# Editing an antibody Fv against a biotin carboxyl carrier protein

The target is the biotin carboxyl carrier protein subunit of *Bradyrhizobium* acetyl-CoA carboxylase.

Target sequence: MLMVETRIVAELSGRIISLSVGVGDKVGEGQEVAVVEAMKMEIPLASPVSGVVVGVFCQPDEMVSEGAPILSIKFASEEGSHDA

Starting heavy (HC) and light (LC) chains, each numbered sequentially: VH: QVQLVQSGAEVKKPGSSVKVSCKASGGSISEFAIGWVRQAPGQGLEWVGSVISIFGITNYARKFQGRVTITADKSSNIAYMELTSLRFEDTAVYYCARLNVIVEGNRIHAEPDDDDVWGQGTTVTVSS VL: QSALTQPPSASGSPGQSVTISCTGTYNDVRLYYYVSWYQQHAGKVPKLMIFEATKRPSGVPDRFSGSKSGNTASLTVSGLQAEDEADYYCSSFVISIDELVFGGGTKLTVL

Structure prediction before any mutation:
């Protein structure tokens, strides 16, 4: 089983409006995990993978710079997907 | 629990090459990254490079570019670091260490996480 | 010269707190979120004390703490003990050069 950590970062400077998951939560691919306000728009962030949240780097109402980490998600590939 | 065991000490002449091995047990080297760190006598720690075998990615510090090759053999569970055109300044202890694989958009690289595992170190001495 | 700057030495008396700084020359906000700190006693392999700026691996005493502010990451050792005398290195992945780097190291002396 391969375990890979995927980080979700702010694509624009903004304010964290909400975090809908915490460390230990299971998430699905495409599941909304956070909302960031940037340029007066609320931008939902979705998990790119199915996995388990292993890091939360920010809090609601926190201002974040472009590139700042928001969440990390560890996911597992099925056995055999990586040909040994 | 993952363990890393390195090959024994080497004495080499200037201009030759050295290949240090790092055998993993308790886990497959395809499940993590292997980083290589060196430390010359009385000096600080210095990253040499890393391999992320599952993605076929290697990274070399610019100081070693062109002289270092880092590989991993999944079937034997051994990672290797080969340094060529050895100089007196390459005299150091060489360590391998387990690192986590990080995906961040299009970037894939290695960083430490809570599973801190180091090899015991391999002393490489370059002398005439 | 290292891209991560640490003071070459630090000292404190038993029971005191000592803070070691790690300052980057790069304007990359991620560098300071992902700083790790290593402890190395003479003749020993390095040991990870902090990763991702503030997290402690299992088995590391909670008197070791990491923090960040602006372009500086810090390691604080509280309740200083004789066994804390060692070299301390910060490290991070620097996106602009696509490399892991170490700071120059700080020798911590317990008086």
């Amino acid at each position: 089983m391969l375990m890979v950590e995927t980080r979700i970062v702010a694509e624009l400077s903004g304010r964290i409006i909400s975090l809908s998951v915490g460390v230990g939560d299971k998430v699905g691919e495409g599941q909304e995990v956070a909302v960031v306000e940037a340029m007066k728009m609320e931008i939902p962030l979705a998990s790119p993978v199915s996995g388990v949240v292993v890091g939360v780097f920010c809090q609601p109402d926190e201002m974040v710079s472009e590139g700042a980490p928001i969440l990390s998600i560890k996911f597992a590939s099925e056995e055999g997907s990586h040909d040994a | 629990q993952v363990q890393l065991v390195q090959s024994g000490a080497e004495v080499k002449k200037p201009g030759s090459s050295v290949k240090v091995s790092c055998k993993a047990s308790g886990g497959s080297i395809s499940e993590f990254a292997i980083g290589w760190v060196r430390q010359a006598p009385g000096q600080g720690l210095e990253w040499v490079g890393s391999v992320i075998s599952i993605f076929g990615i290697t990274n070399y510090a610019r100081k070693f570019q062109g002289r270092v090759t880092i590989t991993a053999d999944k079937s034997s569970n051994i990672a290797y670091m080969e340094l060529t055109s050895l100089r007196f300044e390459d005299t150091a202890v060489y360590y391998c260490a387990r690192l986590n694989v990080i995906v961040e958009g299009n970037r894939i690289h290695a960083e430490p996480d809570d599973d801190d595992v180091w090899g015991q170190g391999t002393t490489v001495t370059v002398s005439s | 010269q290292s891209a991560l700057t640490q003071p070459p030495s630090a000292s404190g008396s038993p029971g005191q707190s000592v803070t070691i700084s790690c300052t980057g020359t790069y304007n990359d906000v991620r560098l300071y979120y992902y700083v790790s700190w290593y402890q190395q006693h003479a003749g020993k392999v390095p040991k990870l004390m902090i990763f991702e700026a503030t997290k402690r691996p299992s088995g590391v005493p909670d008197r070791f703490s990491g923090s960040k502010s602006g372009n500086t990451a810090s390691l604080t050792v509280s309740g200083l003990q004789a066994e804390d005398e060692a070299d301390y290195y910060c490290s991070s992945f620097v996106i602009s050069i696509d490399e892991l780097v170490f700071g120059g190291g700080t020798k911590l002396t317990v008086l």

All structures and binding effects here are predictions from modelled interfaces, not measurements.

## HC F55S + HC E104P + HC E111I + LC V29P

This variant is predicted to perform far worse than the starting design, which remains the incumbent. Originally, HC Phe55 rests on target Val4, HC Glu104 on target Arg7 and Val9, and LC Pro29's predecessor, a valine, on target Ser65, while HC Glu111 forms a salt bridge with target Arg7. The variant cannot be placed reliably. Removing two acids beside the arginine is a plausible cause, as is backbone strain from the prolines.

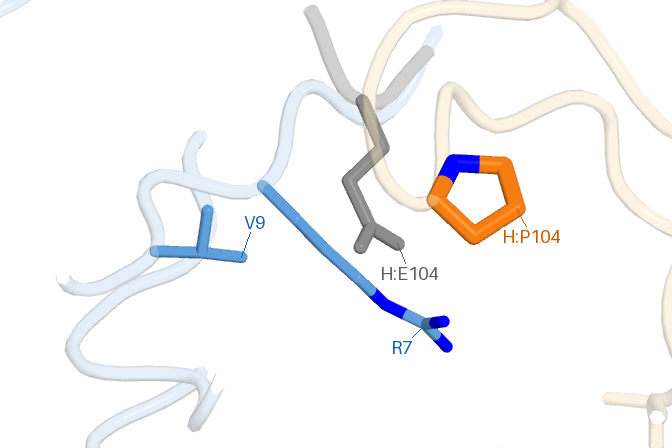
HC E104P near target Arg7 and Val9, with the variant laid onto the earlier pose (old side chain gray, new orange, target blue). These views use one predicted model apiece and draw its polar contacts as dashes; the text goes by what most predictions agree on, which may be fewer bonds.

## HC I102Y + LC Y34E

If these edits are introduced, binding is expected to weaken sharply, so neither is kept. HC Ile102 lies against target Glu5 and Arg7, and LC Tyr34 against target Arg7, Phe57 and Pro69; afterwards no convincing pose emerges. Glutamate may be costly to bury against the nonpolar phenylalanine and proline, or the new tyrosine may crowd its site.

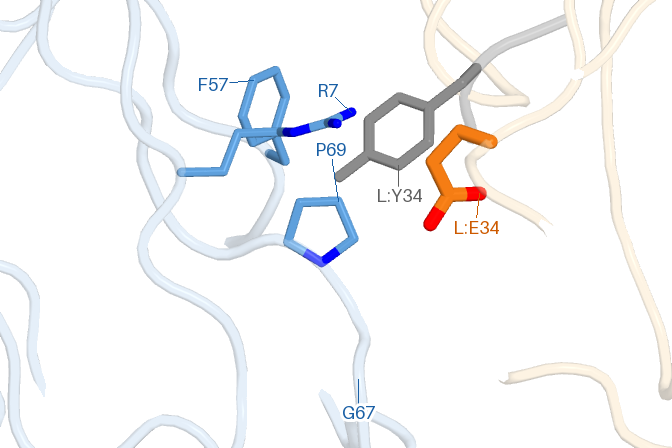
LC Y34E with target Arg7, Phe57, Gly67 and Pro69.

## HC S30K + HC I54V

These edits make for an essentially unchanged binder in the prediction, and the incumbent stays. HC position 30 only grazes target Leu2 as either serine or lysine, and HC Val54 keeps isoleucine's hydrophobic contact with that leucine. Two new interactions bring no net gain: a salt bridge from HC Asp113 to target Lys74, and a hydrogen bond from LC Lys55 to the target's Val54 backbone.

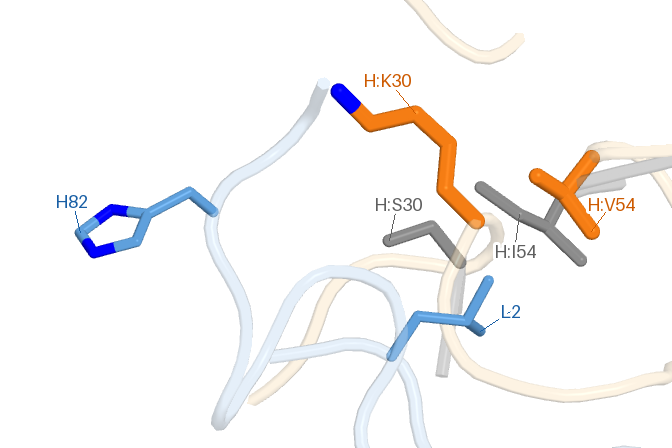
HC I54V + HC S30K with target Leu2 and His82.

## HC I54F + LC Y34F

This variant is predicted to perform far better than the incumbent and replaces it. HC Phe54 retains target Leu2 and also reaches target Ser77 and Glu78. LC Phe34 keeps tyrosine's contacts with target Arg7, Phe57 and Pro69, so the hydroxyl looks dispensable.

HC Phe55 and Val101 now meet target Leu2 too, and LC Lys55 hydrogen-bonds to the target's Val54 backbone. LC Tyr33 loses target Ala68, and LC Glu52 its salt bridge to target Arg7. Fuller burial of the leucine may explain the gain, though neither edit is tested alone.

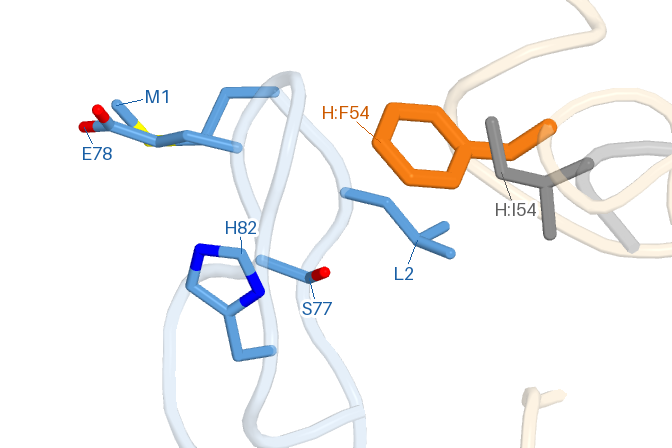
HC I54F with target Met1, Leu2, Ser77, Glu78 and His82.

## HC I34V + LC R30G

With these edits, binding is expected to weaken, and both are dropped. HC position 34 has no stable target contact before or after. LC Arg30 sits close to the like charge of target Arg7; glycine removes that apparent repulsion and makes no lasting contact. However, HC Glu104 loses the salt bridge it makes to target Arg7 in the incumbent, which may outweigh the relief.

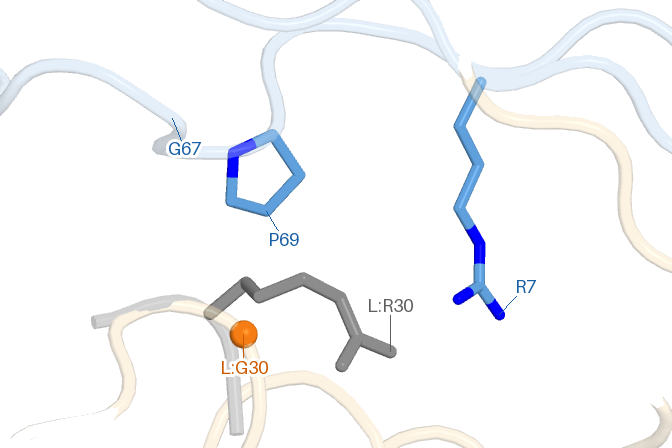
LC R30G with target Arg7, Gly67 and Pro69.

## HC I102V + LC E52P

This pair makes for a worse predicted binder and is not kept. Shortening HC Ile102 to valine preserves contact with target Arg7 but gives up target Glu5. LC Glu52 sits unfavorably near that same glutamate, whereas proline merely brushes target Arg7, and LC Ala53 gains contact with target Phe57. Lost packing or proline's backbone constraint could be responsible.

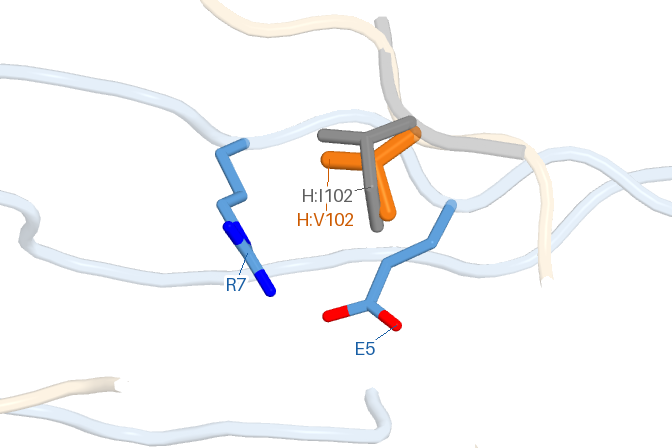
HC I102V with target Glu5 and Arg7.

## HC F54L + HC E111I

The variant is predicted to perform far worse than the incumbent, which stays. It removes both the HC Phe54 ring, which touches target Leu2, Ser77 and Glu78, and the HC Glu111 charge that pairs with target Arg7. No dependable pose results. Both variants carrying HC E111I share this fate, suggesting that the salt bridge matters, although other edits accompany it each time.

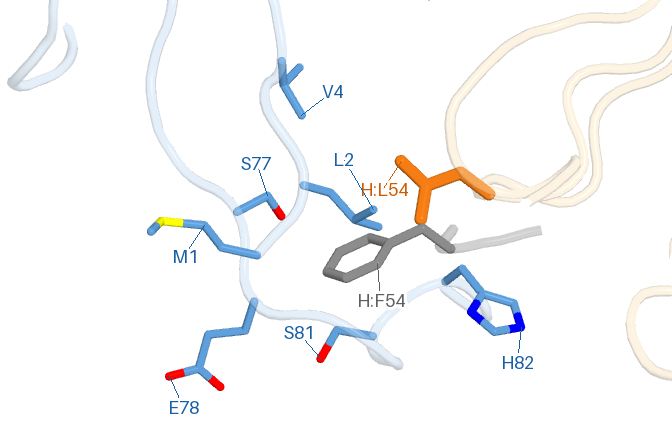
HC F54L with target residues including Leu2, Val4, Ser77 and Glu78.

## HC F55L + LC K55G

If these edits are made, binding is expected to improve, and the variant becomes the incumbent. HC Phe55 touches target Leu2 and Ala84, and leucine keeps only the former. LC Gly55 gives up lysine's hydrogen bond to the target's Val54 backbone, and HC Phe54 leaves target Ser77 and Glu78. These losses do not explain an improvement, but a new backbone hydrogen bond between HC Glu31 and target Met3 might.

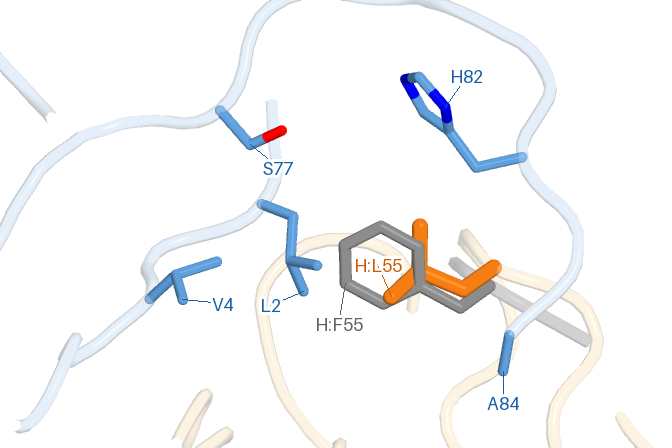
HC F55L with target Leu2, Val4, Ser77, His82 and Ala84.

## HC I52R + HC F54E

These edits make for a far worse predicted binder and are discarded. In the incumbent, HC Ile52 and Phe54 both lie against target Leu2, and the ring also meets target Glu79. Neither charged replacement holds a contact, and the binder adopts a different pose. Charged groups are probably poor partners for the leucine, since burying them means shedding water without compensation.

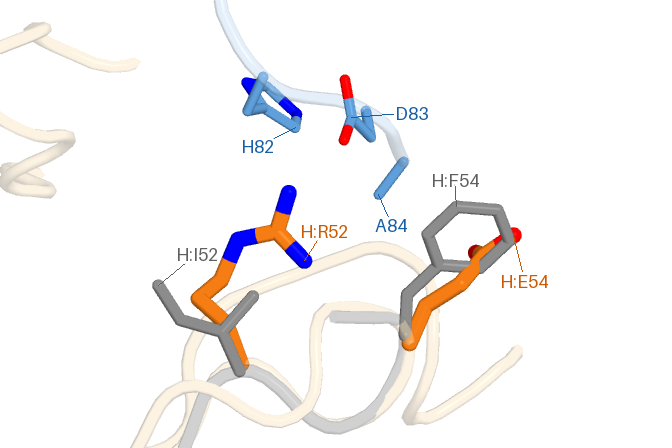
HC F54E + HC I52R near target His82, Asp83 and Ala84, with the old binder laid onto the new pose.

## HC S30V + HC F54Y + HC N100R + LC F34I

This variant is predicted to perform on par with the incumbent, which is retained. HC position 30 still only skims target Met1 and Leu2. HC Tyr54 keeps target Leu2 but not Glu79. HC Arg100 turns asparagine's hydrogen bond with target Glu5 into a salt bridge, while bringing positive charge near target Arg7.

LC Ile34 loses the ring's packing on target Phe57 and Pro69 and scarcely reaches target Arg7. LC Glu52 regains its salt bridge to that arginine, and LC Val29 leaves target Gly67. Gains and losses may cancel.

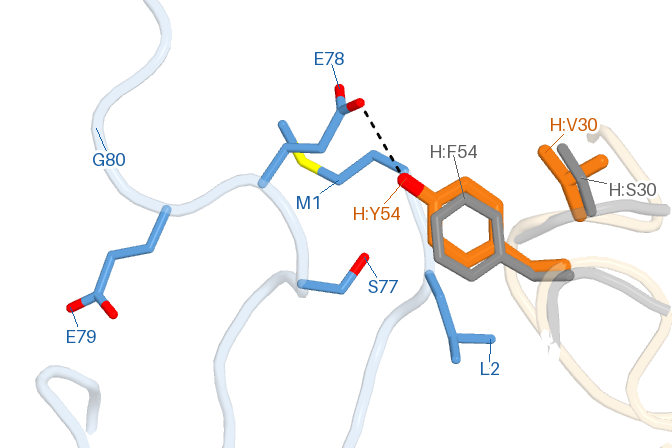
HC F54Y + HC S30V with target Met1, Leu2 and Ser77 through Gly80.

## HC F54N + HC V101Y

With this pair, binding is expected to weaken greatly, so the incumbent stands. Where HC Phe54 packs against target Leu2 and Glu79, asparagine only grazes target Leu2 and Gly80. HC Tyr101 keeps valine's backbone hydrogen bond to target Glu5 and its contact with target Leu2, but loses target Val4. The bond from HC Glu31 to target Met3 also disappears, although LC Glu52 pairs with target Arg7. A small polar residue may cover the leucine poorly, and tyrosine may be too bulky for valine's place.

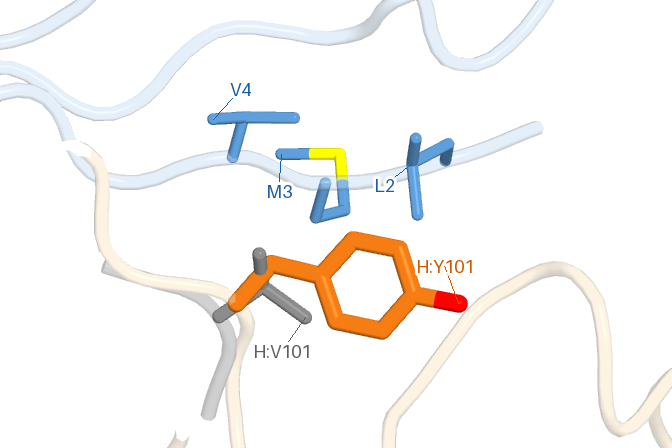
HC V101Y with target Leu2, Met3 and Val4.

## HC L55G + LC R30Y

These edits make for a worse binder in the prediction and are not carried forward. HC Leu55 rests on target Leu2, a contact glycine cannot maintain. LC Tyr30 replaces a like-charge approach to target Arg7 with a hydrogen bond. That exchange looks favorable, so lost hydrophobic cover is the likelier cause.

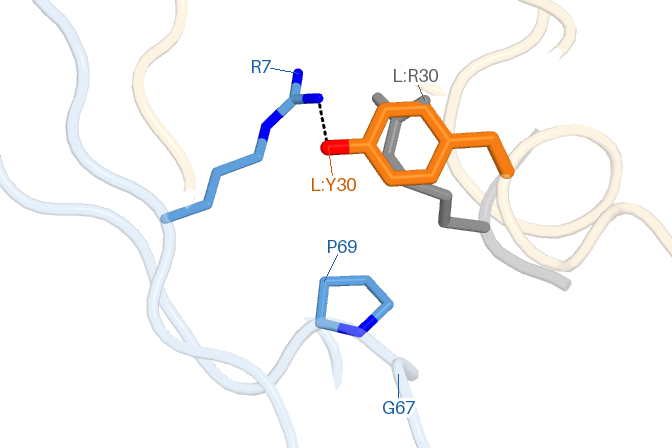
LC R30Y with target Arg7, Gly67 and Pro69.

## HC E31D + HC N100R + HC V103R + LC L31F

This variant is predicted to perform better than the incumbent and takes its place. HC Asp31 trades glutamate's backbone bond with target Met3 for packing on target Met1 and a hydrogen bond to its backbone. HC Arg100 replaces a hydrogen bond to target Glu5 with packing and a salt bridge, despite nearby target Arg7.

HC Arg103 keeps valine's backbone bonds to target Glu5 and Arg7, while its packing shifts from target Val4 to Thr6. LC position 31 makes no stable contact either way. The new salt bridge may help, but HC N100R also appears in an earlier neutral variant, and no edit is isolated.

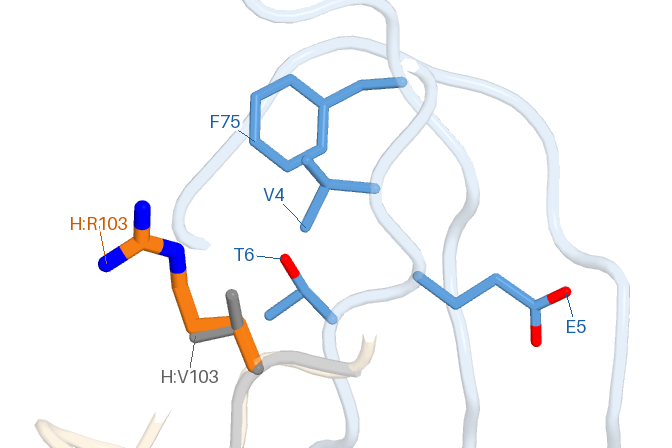
HC V103R with target Val4, Glu5, Thr6 and Phe75.

## HC V101A + LC Y32L

If these edits are introduced, binding is expected to stay about the same, and the incumbent remains. HC Ala101 preserves valine's contacts with target Leu2 and Val4 and its backbone bond to target Glu5, so a methyl group seems sufficient. LC position 32 has no persistent contact before or after, and HC Ile52 gains one with target Leu2.

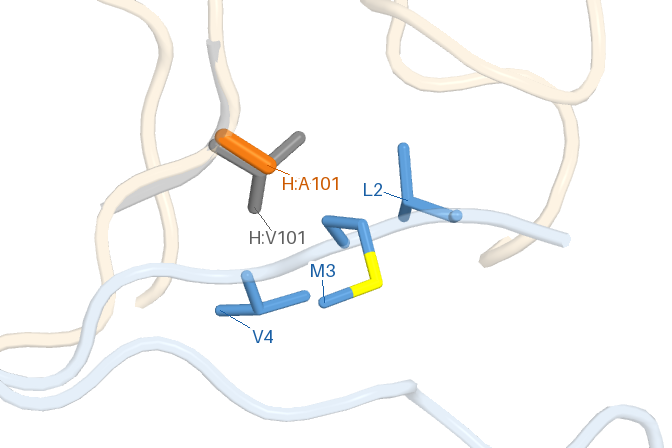
HC V101A with target Leu2, Met3 and Val4.

## HC V101A + LC I95T

This pair makes for a roughly unchanged predicted binder and is not adopted. HC Ala101 again keeps valine's contacts, and neither residue at LC position 95 steadily engages the target. New contacts from HC Ile52 to target Leu2 and from LC Val29 to target Ser65 bring no clear benefit.

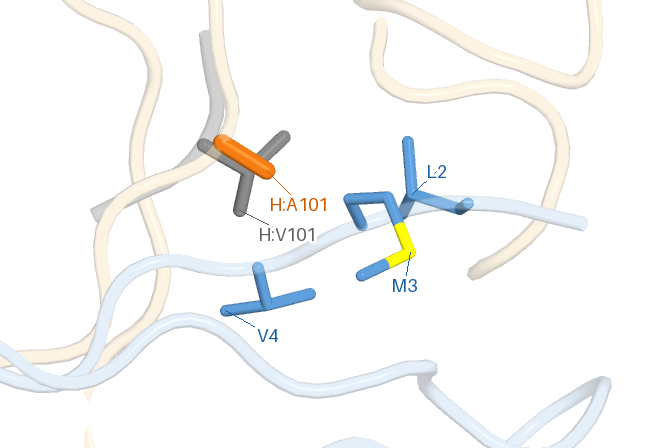
HC V101A beside target Leu2, Met3 and Val4.

## The final design and what the target wants

The best design carries HC E31D + I54F + F55L + N100R + V103R and LC L31F + Y34F + K55G. It is predicted to bind far better than the start, with a confidently modelled interface.

Final sequence: VH: QVQLVQSGAEVKKPGSSVKVSCKASGGSISDFAIGWVRQAPGQGLEWVGSVISFLGITNYARKFQGRVTITADKSSNIAYMELTSLRFEDTAVYYCARLRVIREGNRIHAEPDDDDVWGQGTTVTVSS VL: QSALTQPPSASGSPGQSVTISCTGTYNDVRFYYFVSWYQQHAGKVPKLMIFEATGRPSGVPDRFSGSKSGNTASLTVSGLQAEDEADYYCSSFVISIDELVFGGGTKLTVL

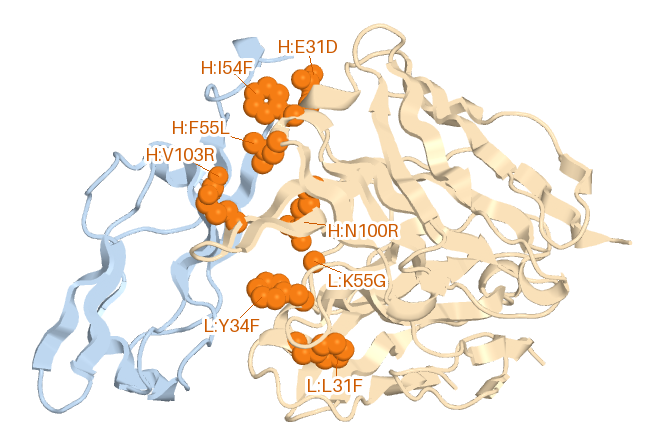
The final complex, with the target pale blue, the binder pale orange and side chains that differ from the start as orange spheres.

The predictions favor hydrophobic cover for target Leu2: an aromatic ring at HC 54, with leucine beside it at HC 55. Variants that put charged residues, asparagine or glycine into the HC 52–55 stretch fare worse, though always with two edits at once.

Along target Glu5 to Arg7, they favor backbone pairing through HC 101 and 103. Valine or alanine suits HC 101, isoleucine suits HC 102, and HC 103 accepts valine or arginine; tyrosine at HC 101 or 102 appears only in much poorer variants. Target Glu5 takes asparagine or arginine at HC 100, and the acids at HC 104 and 111 are best kept for target Arg7.

Over target Phe57 and Pro69, the favored design has aromatic rings at LC 33 and 34. Isoleucine at LC 34 is tolerated in one combination, while glutamate there looks worth avoiding, as do new prolines at the interface.